The surface this binder covers is built around an exposed β-strand edge, with a partly hydrophobic patch beside it and charged side chains at the rim. It belongs to a transcription factor zinc-finger domain-containing protein from Thermomonas.

Target sequence: MPNDATLPEALTCPKCQAQMRIQRYPENDAYRCEGCRGLWLPLMAHEQLEERAEQIDPEQYRGSSGPEPRTLMCPQCEFVPLIRMVDVEQPDLHFESCKECYGRYYDAGEFRQVSEDPSFLERLFGRD

Starting binder, a 64-residue miniprotein: QDEFEIIFKGNLIYVVLDSGSIKIFRFENGEVELIEPTNPEDELDEDDLEFILRQAEEHFRRKQ

Predicted structure:
Amino acid sequence: MPNDATLPEALTCPKCQAQMRIQRYPENDAYRCEGCRGLWLPLMAHEQLEERAEQIDPEQYRGSSGPEPRTLMCPQCEFVPLIRMVDVEQPDLHFESCKECYGRYYDAGEFRQVSEDPSFLERLFGRD
Amino acid sequence: QDEFEIIFKGNLIYVVLDSGSIKIFRFENGEVELIEPTNPEDELDEDDLEFILRQAEEHFRRKQ
Repeated sequence: MPNDATLPEALTCPKCQAQMRIQRYPENDAYRCEGCRGLWLPLMAHEQLEERAEQIDPEQYRGSSGPEPRTLMCPQCEFVPLIRMVDVEQPDLHFESCKECYGRYYDAGEFRQVSEDPSFLERLFGRD
Repeated sequence: QDEFEIIFKGNLIYVVLDSGSIKIFRFENGEVELIEPTNPEDELDEDDLEFILRQAEEHFRRKQ
């Protein structure tokens, strides 16, 4: 099967337009924005890099409670808007994903916080 | 170019379209089922439905 993913060395950040630089890991790659420190995870990366979240995303998540001023555009696909997703039980956590390439955008620190899902930790440590 | 947002609430998935229309799906047993009647003018295409299902599977995997 041909590989339809070609990962460039850099992308343009969909939130702040600064350069995002590739960070390579054994399981997949990630892109870190040099401006806002946001994180772009290409296809499958959010699942494949989940166990490395503290290494990849050491930033402190500060939340995003302000109004969303505009739709973010996919940094890999031309003219494709990102789809916003929210869980009402965690309203401060939201992320955007591309329906064409399935990449995901997280604010700085947000990927780590999502990967440390309390329900997972509750199953490991929360039993009586 | 149709945009939408996805909102998870319990086992329900609210898909809010640019038109203002809302489609409601239920996630059960690894499948999504449309609960709210589909507006013909705002119908989601097959790729959108596949995207929604995948996001639901990943979301609810962490809730187990």

The structures here are modeled, so read every effect on binding as a prediction, not a measurement. The binder pairs its first strand with target R84, V86 and V88 through backbone hydrogen bonds and lays its helix across the neighboring patch. Each mutant is made from the running best, initially the starting design.

The first mutant is E3N+R54I. Binder E3, in a loop, hydrogen-bonds to target T71 and rests on P81, while the helix's R54 lies against target Y102. Predicted affinity improves, and this becomes the running best. N3 keeps P81 and trades T71 for a hydrogen bond to the target's L82 backbone, and I54 stays on Y102. Either the new bond or a more hydrophobic partner for that ring could be responsible.

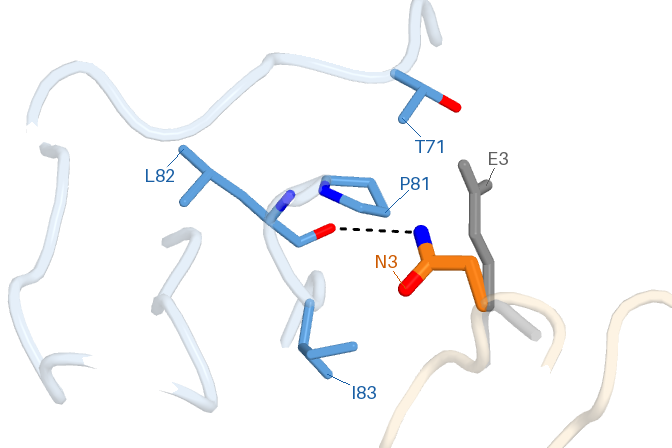
E3N beside target T71, P81 and L82, with the old side chain gray, the new one orange and target residues blue. The close-ups each come from a single predicted structure, whose polar contacts are dashed; only those that persist from model to model count as bonds in the text.

F8L+E58D changes a strand residue that leans on target D87 and a helix residue touching target H46, E47 and R104. This variant is expected to bind less well and is dropped. L8 keeps the strand pairing but loses D87. D58 keeps its polar contacts but no longer packs against E47. Lost packing at either site may outweigh a new salt bridge from binder R61 to target E50.

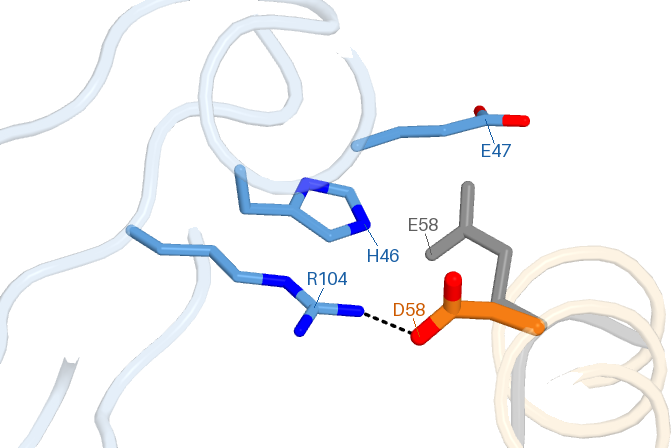
E58D with target H46, E47 and R104.

In I6V+K63E, the strand's I6 sits on target I83 and M85, and the helix's K63 forms salt bridges with target D87 and E89. Against the running best, the pair is predicted to lose on binding. V6 no longer reaches I83, and E63 puts a negative charge near D87. Both changes are plausibly costly.

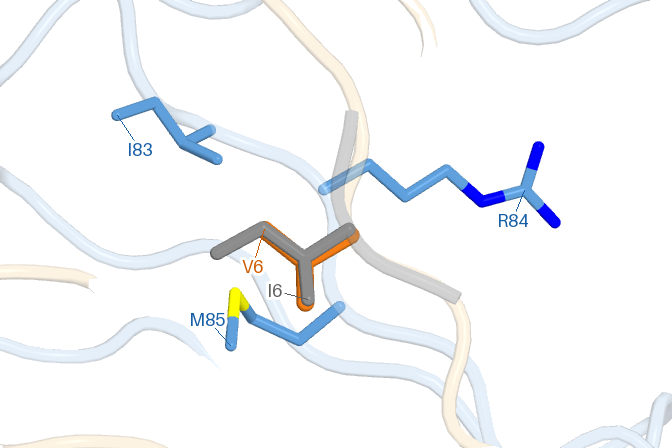
I6V with target I83, R84 and M85.

E50D shortens a binder helix residue that only grazes target Y102. Computed binding afterward is about the same, so the glutamate stays. D50 is equally peripheral, which probably explains the indifference.

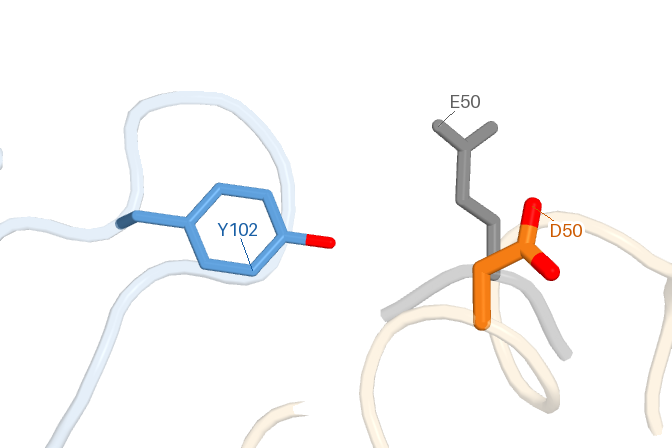
E50D with target Y102.

E5I replaces a strand glutamate lying against target R84. In the model it leaves binding roughly as is, and it is not kept. I5 still rests on R84, suggesting that the charge is dispensable. Elsewhere, binder D2 and F8 gain contacts with target K99 and M85, while N3 loses its bond to target L82.

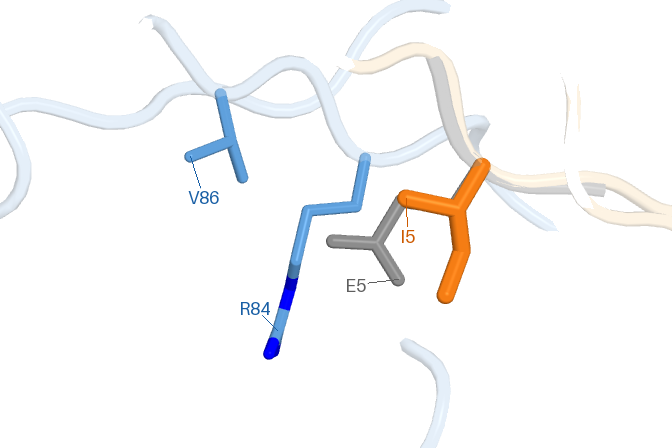
E5I with target R84 and V86.

F8T removes the ring that lies on target D87, at a residue whose backbone pairs with target V86 and V88. The prediction is much weaker binding than the running best. T8 preserves the pairing and even adds a hydrogen bond to the V86 backbone, but loses D87. A small polar group apparently cannot replace the ring's broad packing surface.

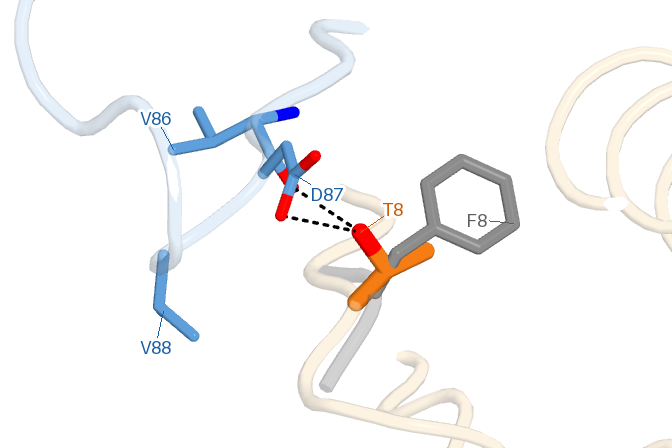
F8T with target V86, D87 and V88.

E5M+E58Y replaces two binder glutamates. E5 rests on target R84, and E58 bonds to target H46 and R104 while sitting close to the like-charged E47. Modeled affinity rises, and both mutations are carried forward. M5 keeps R84, and Y58 packs against H46. Relief of repulsion and aromatic packing may more than repay the lost R104 salt bridge, though methionine could also contribute.

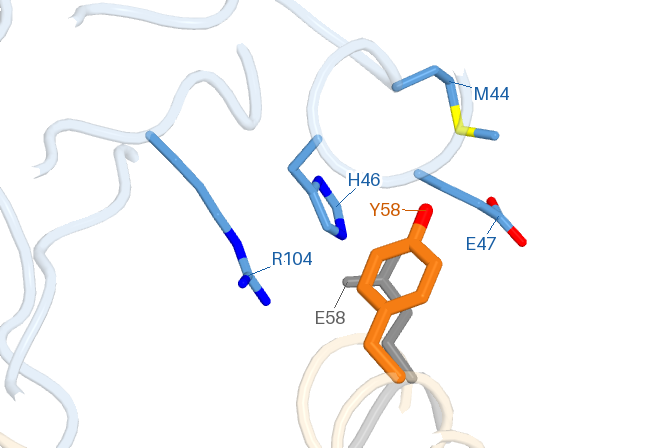
E58Y with target M44, H46, E47 and R104.

I7P+Y58F alters a strand residue that just brushes target V86 and V88, along with the tyrosine on target H46. The variant is predicted to be far less able to bind, and it yields no reliable bound structure. Proline lacks a backbone NH and tends to disrupt strands, making it the likelier cause, but the missing tyrosine hydroxyl is not tested separately.

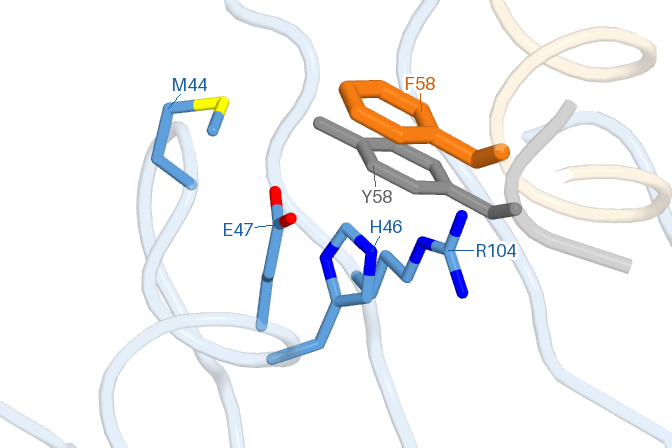
Y58F with target M44, H46, E47 and R104.

Y58R+R62Y changes the same tyrosine and a helix arginine that contacts target V114 and S115. In the model, it binds less well than the running best. R58 forms a salt bridge with target E47 but approaches the positive R104, and Y62 finds no stable partner. Binder R61 and K63 also lose their bridges to target E47 and D87. With both charges present on the target here, a neutral residue may suit position 58 best.

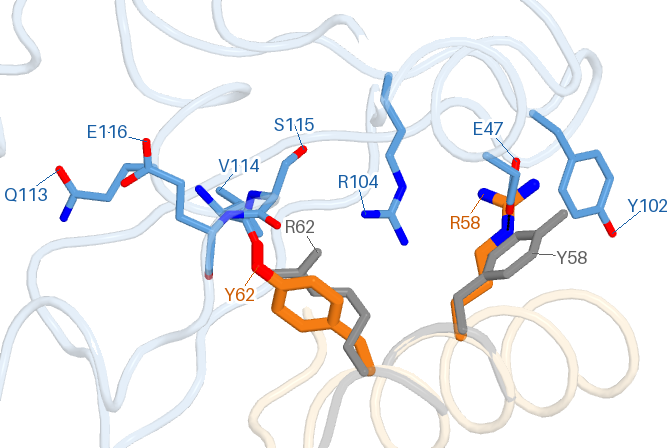
Y58R+R62Y with target E47, R104, V114 and S115.

In K9Y+I54V, binder K9 lies on target V88 and binder I54 on target Y102. Predicted binding is about the same, and neither mutation is kept. Both new residues retain those partners, so these sites seem to accept more than one shape.

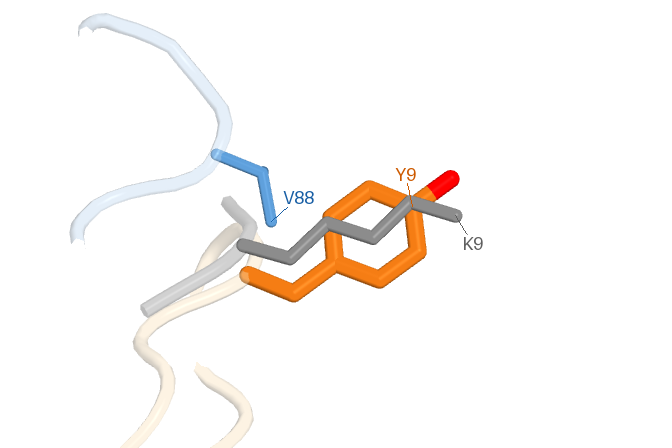
K9Y with target V88.

Q55Y replaces a helix glutamine that touches target M85 and hydrogen-bonds to R104. It greatly weakens computed binding. Yet Y55 touches target M85, F95, S97, Y102 and R104, with a hydrogen bond to S97. The bond to R104 is gone, as is binder R62's packing on target V114. The ring may crowd the site, and a longer contact list need not mean a better fit.

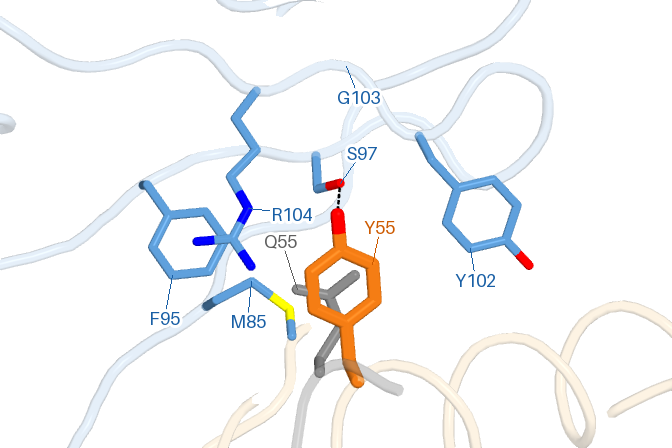
Q55Y with target M85, F95, S97, Y102 and R104.

H59N changes a helix histidine resting against target D87. Binding is predicted to improve, making this the running best. N59 hydrogen-bonds to D87, and its compact amide probably suits that carboxylate better. Binder F8 also gains packing on target M85 and D87, and Y58 on target R104, although R62 loses its bond to the target's V114 backbone.

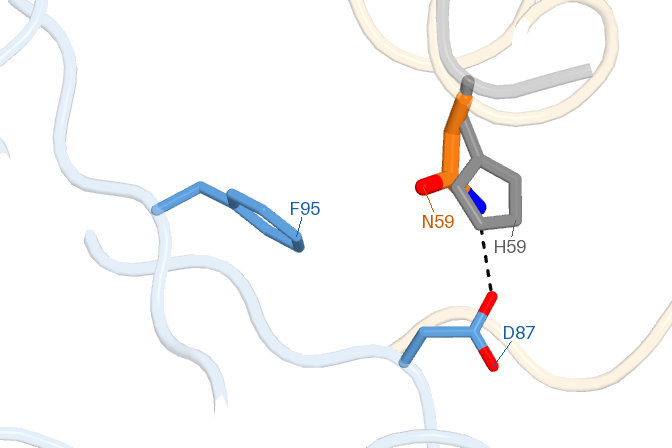
H59N with target D87 and F95.

I7V+N39D trims the strand residue skimming target V86 and V88 and charges a binder loop residue with no lasting target contact. Predicted affinity falls sharply, and the binder cannot be placed with confidence. The contacts do not explain this, though an effect on the binder's own fold is possible.

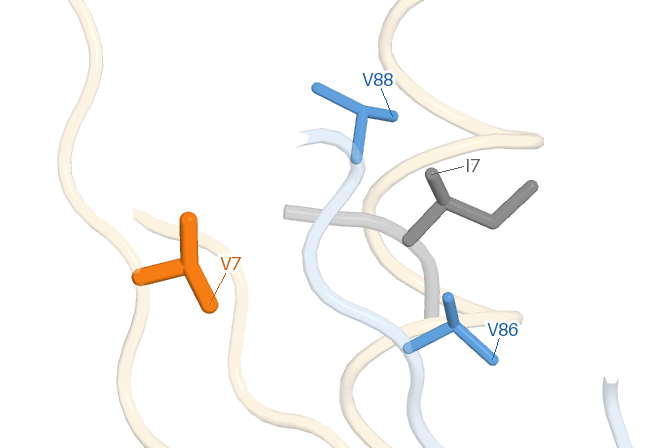
I7V laid onto the earlier design's pose, with target V86 and V88.

E50R reverses the charge of the binder residue at the fringe of target Y102. The variant is expected to bind about as well and is not adopted. R50 also makes only glancing contact, so charge seems to matter little here.

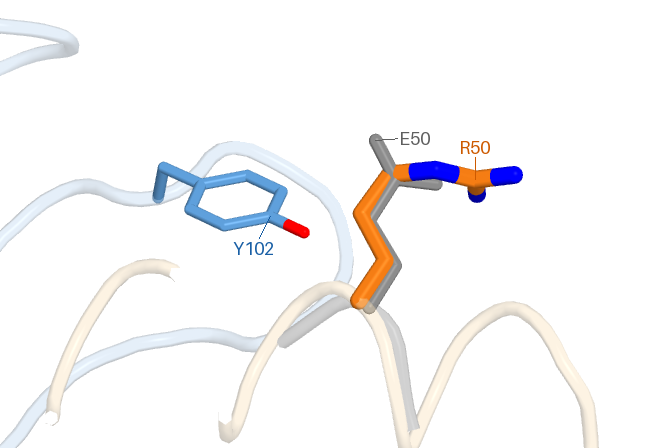
E50R with target Y102.

I6E+F51Y changes binder I6, on target I83 and M85, and the helix's F51, nestled among target I83, S97, C98, K99 and Y102. It is predicted to lose heavily to the running best, with no dependable bound arrangement. Burying a charge or a hydroxyl in this patch is probably expensive, but their effects cannot be separated.

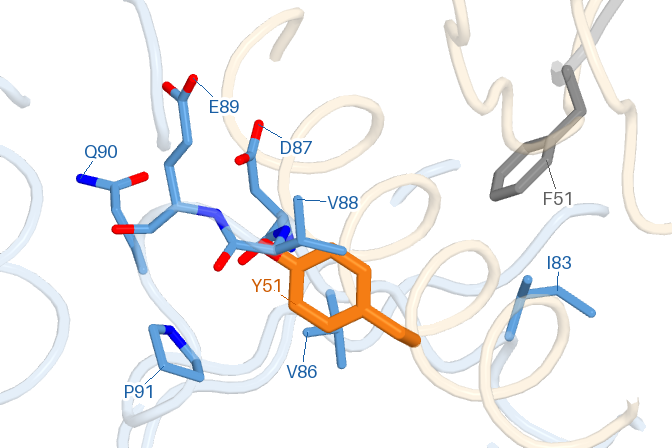
F51Y laid onto the earlier design's pose, with target I83 and V86 through P91.

F51A+R61W changes that same phenylalanine and the helix arginine that pairs with target E47. Modeled binding is far weaker, again without a trustworthy complex. Alanine would likely leave a cavity and tryptophan cannot form the salt bridge, so either could contribute.

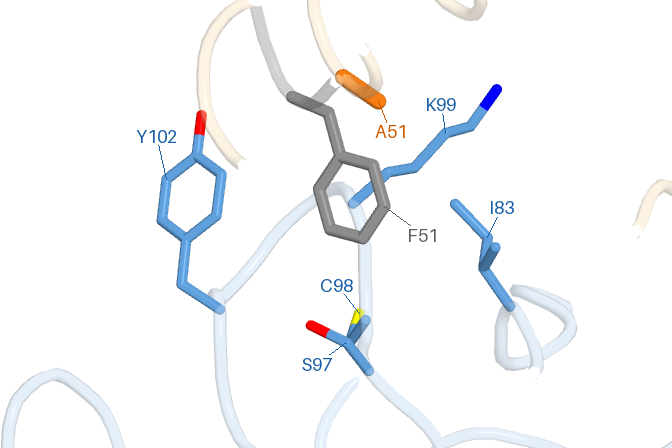
F51A with target I83, S97, C98, K99 and Y102.

D2N neutralizes a binder loop residue with no persistent target partner. It leaves predicted binding essentially as is and is not kept. N2 only brushes target K99, probably too lightly to matter.

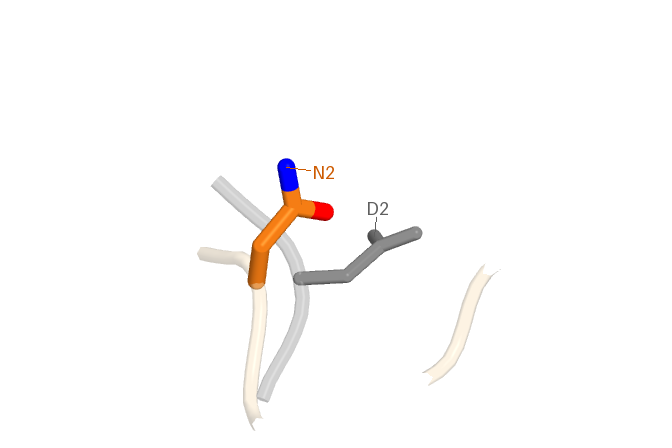
D2N, with no target residue close enough to be drawn.

R62M+K63Y alters the end of the helix. R62 hydrogen-bonds to target Q90 and lies on F95 and V114, K63 bridges to target D87 and E89, and both backbones bond to target R123. Computed binding weakens relative to the running best. M62 retains only V114 and Y63 touches only Q90, suggesting that packing does not replace the polar network.

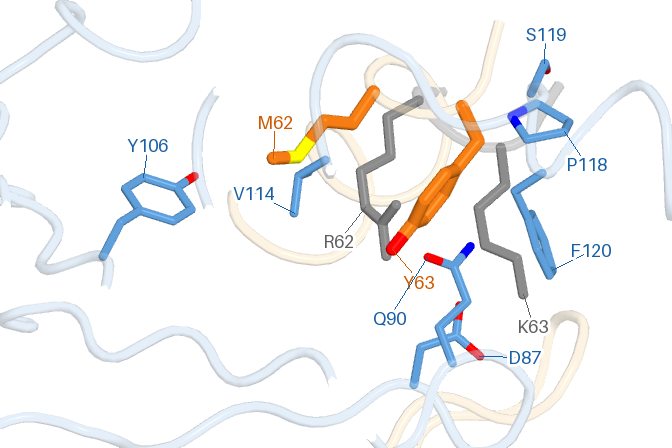
R62M+K63Y with target D87, Q90, V114 and F120.

The best design overall carries E3N+E5M+R54I+E58Y+H59N. It is predicted to bind far better than the start, with a confidently modeled interface.

Final sequence: QDNFMIIFKGNLIYVVLDSGSIKIFRFENGEVELIEPTNPEDELDEDDLEFILIQAEYNFRRKQ

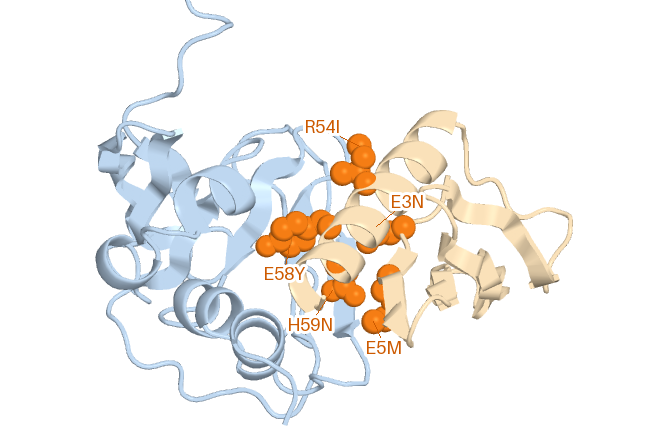
The final complex, with the target pale blue, the binder pale orange and side chains that differ from the start as orange spheres.

The predictions favor a binder strand paired with target R84, V86 and V88, carrying a full-sized hydrophobic residue at position 6 and an aromatic ring at 8. On the binder's helix, they favor phenylalanine at 51 against target I83 and Y102, glutamine at 55 bonded to target R104, and asparagine at 59 bonded to target D87. Tyrosine appears to suit 58, beside target H46, while positive residues at 61, 62 and 63 serve the target's E47, Q90, and D87 with E89, respectively. Of the gains, only H59N is isolated by a single mutation.

Binder positions 2, 5, 9, 50 and 54 look tolerant. The models argue against a small residue at 8 or a bulky ring at 55. Less certainly, since these mutations come in pairs, they also advise against disturbing 7 or 39, making 6 or 51 smaller or more polar, and stripping positive charge from the end of the helix.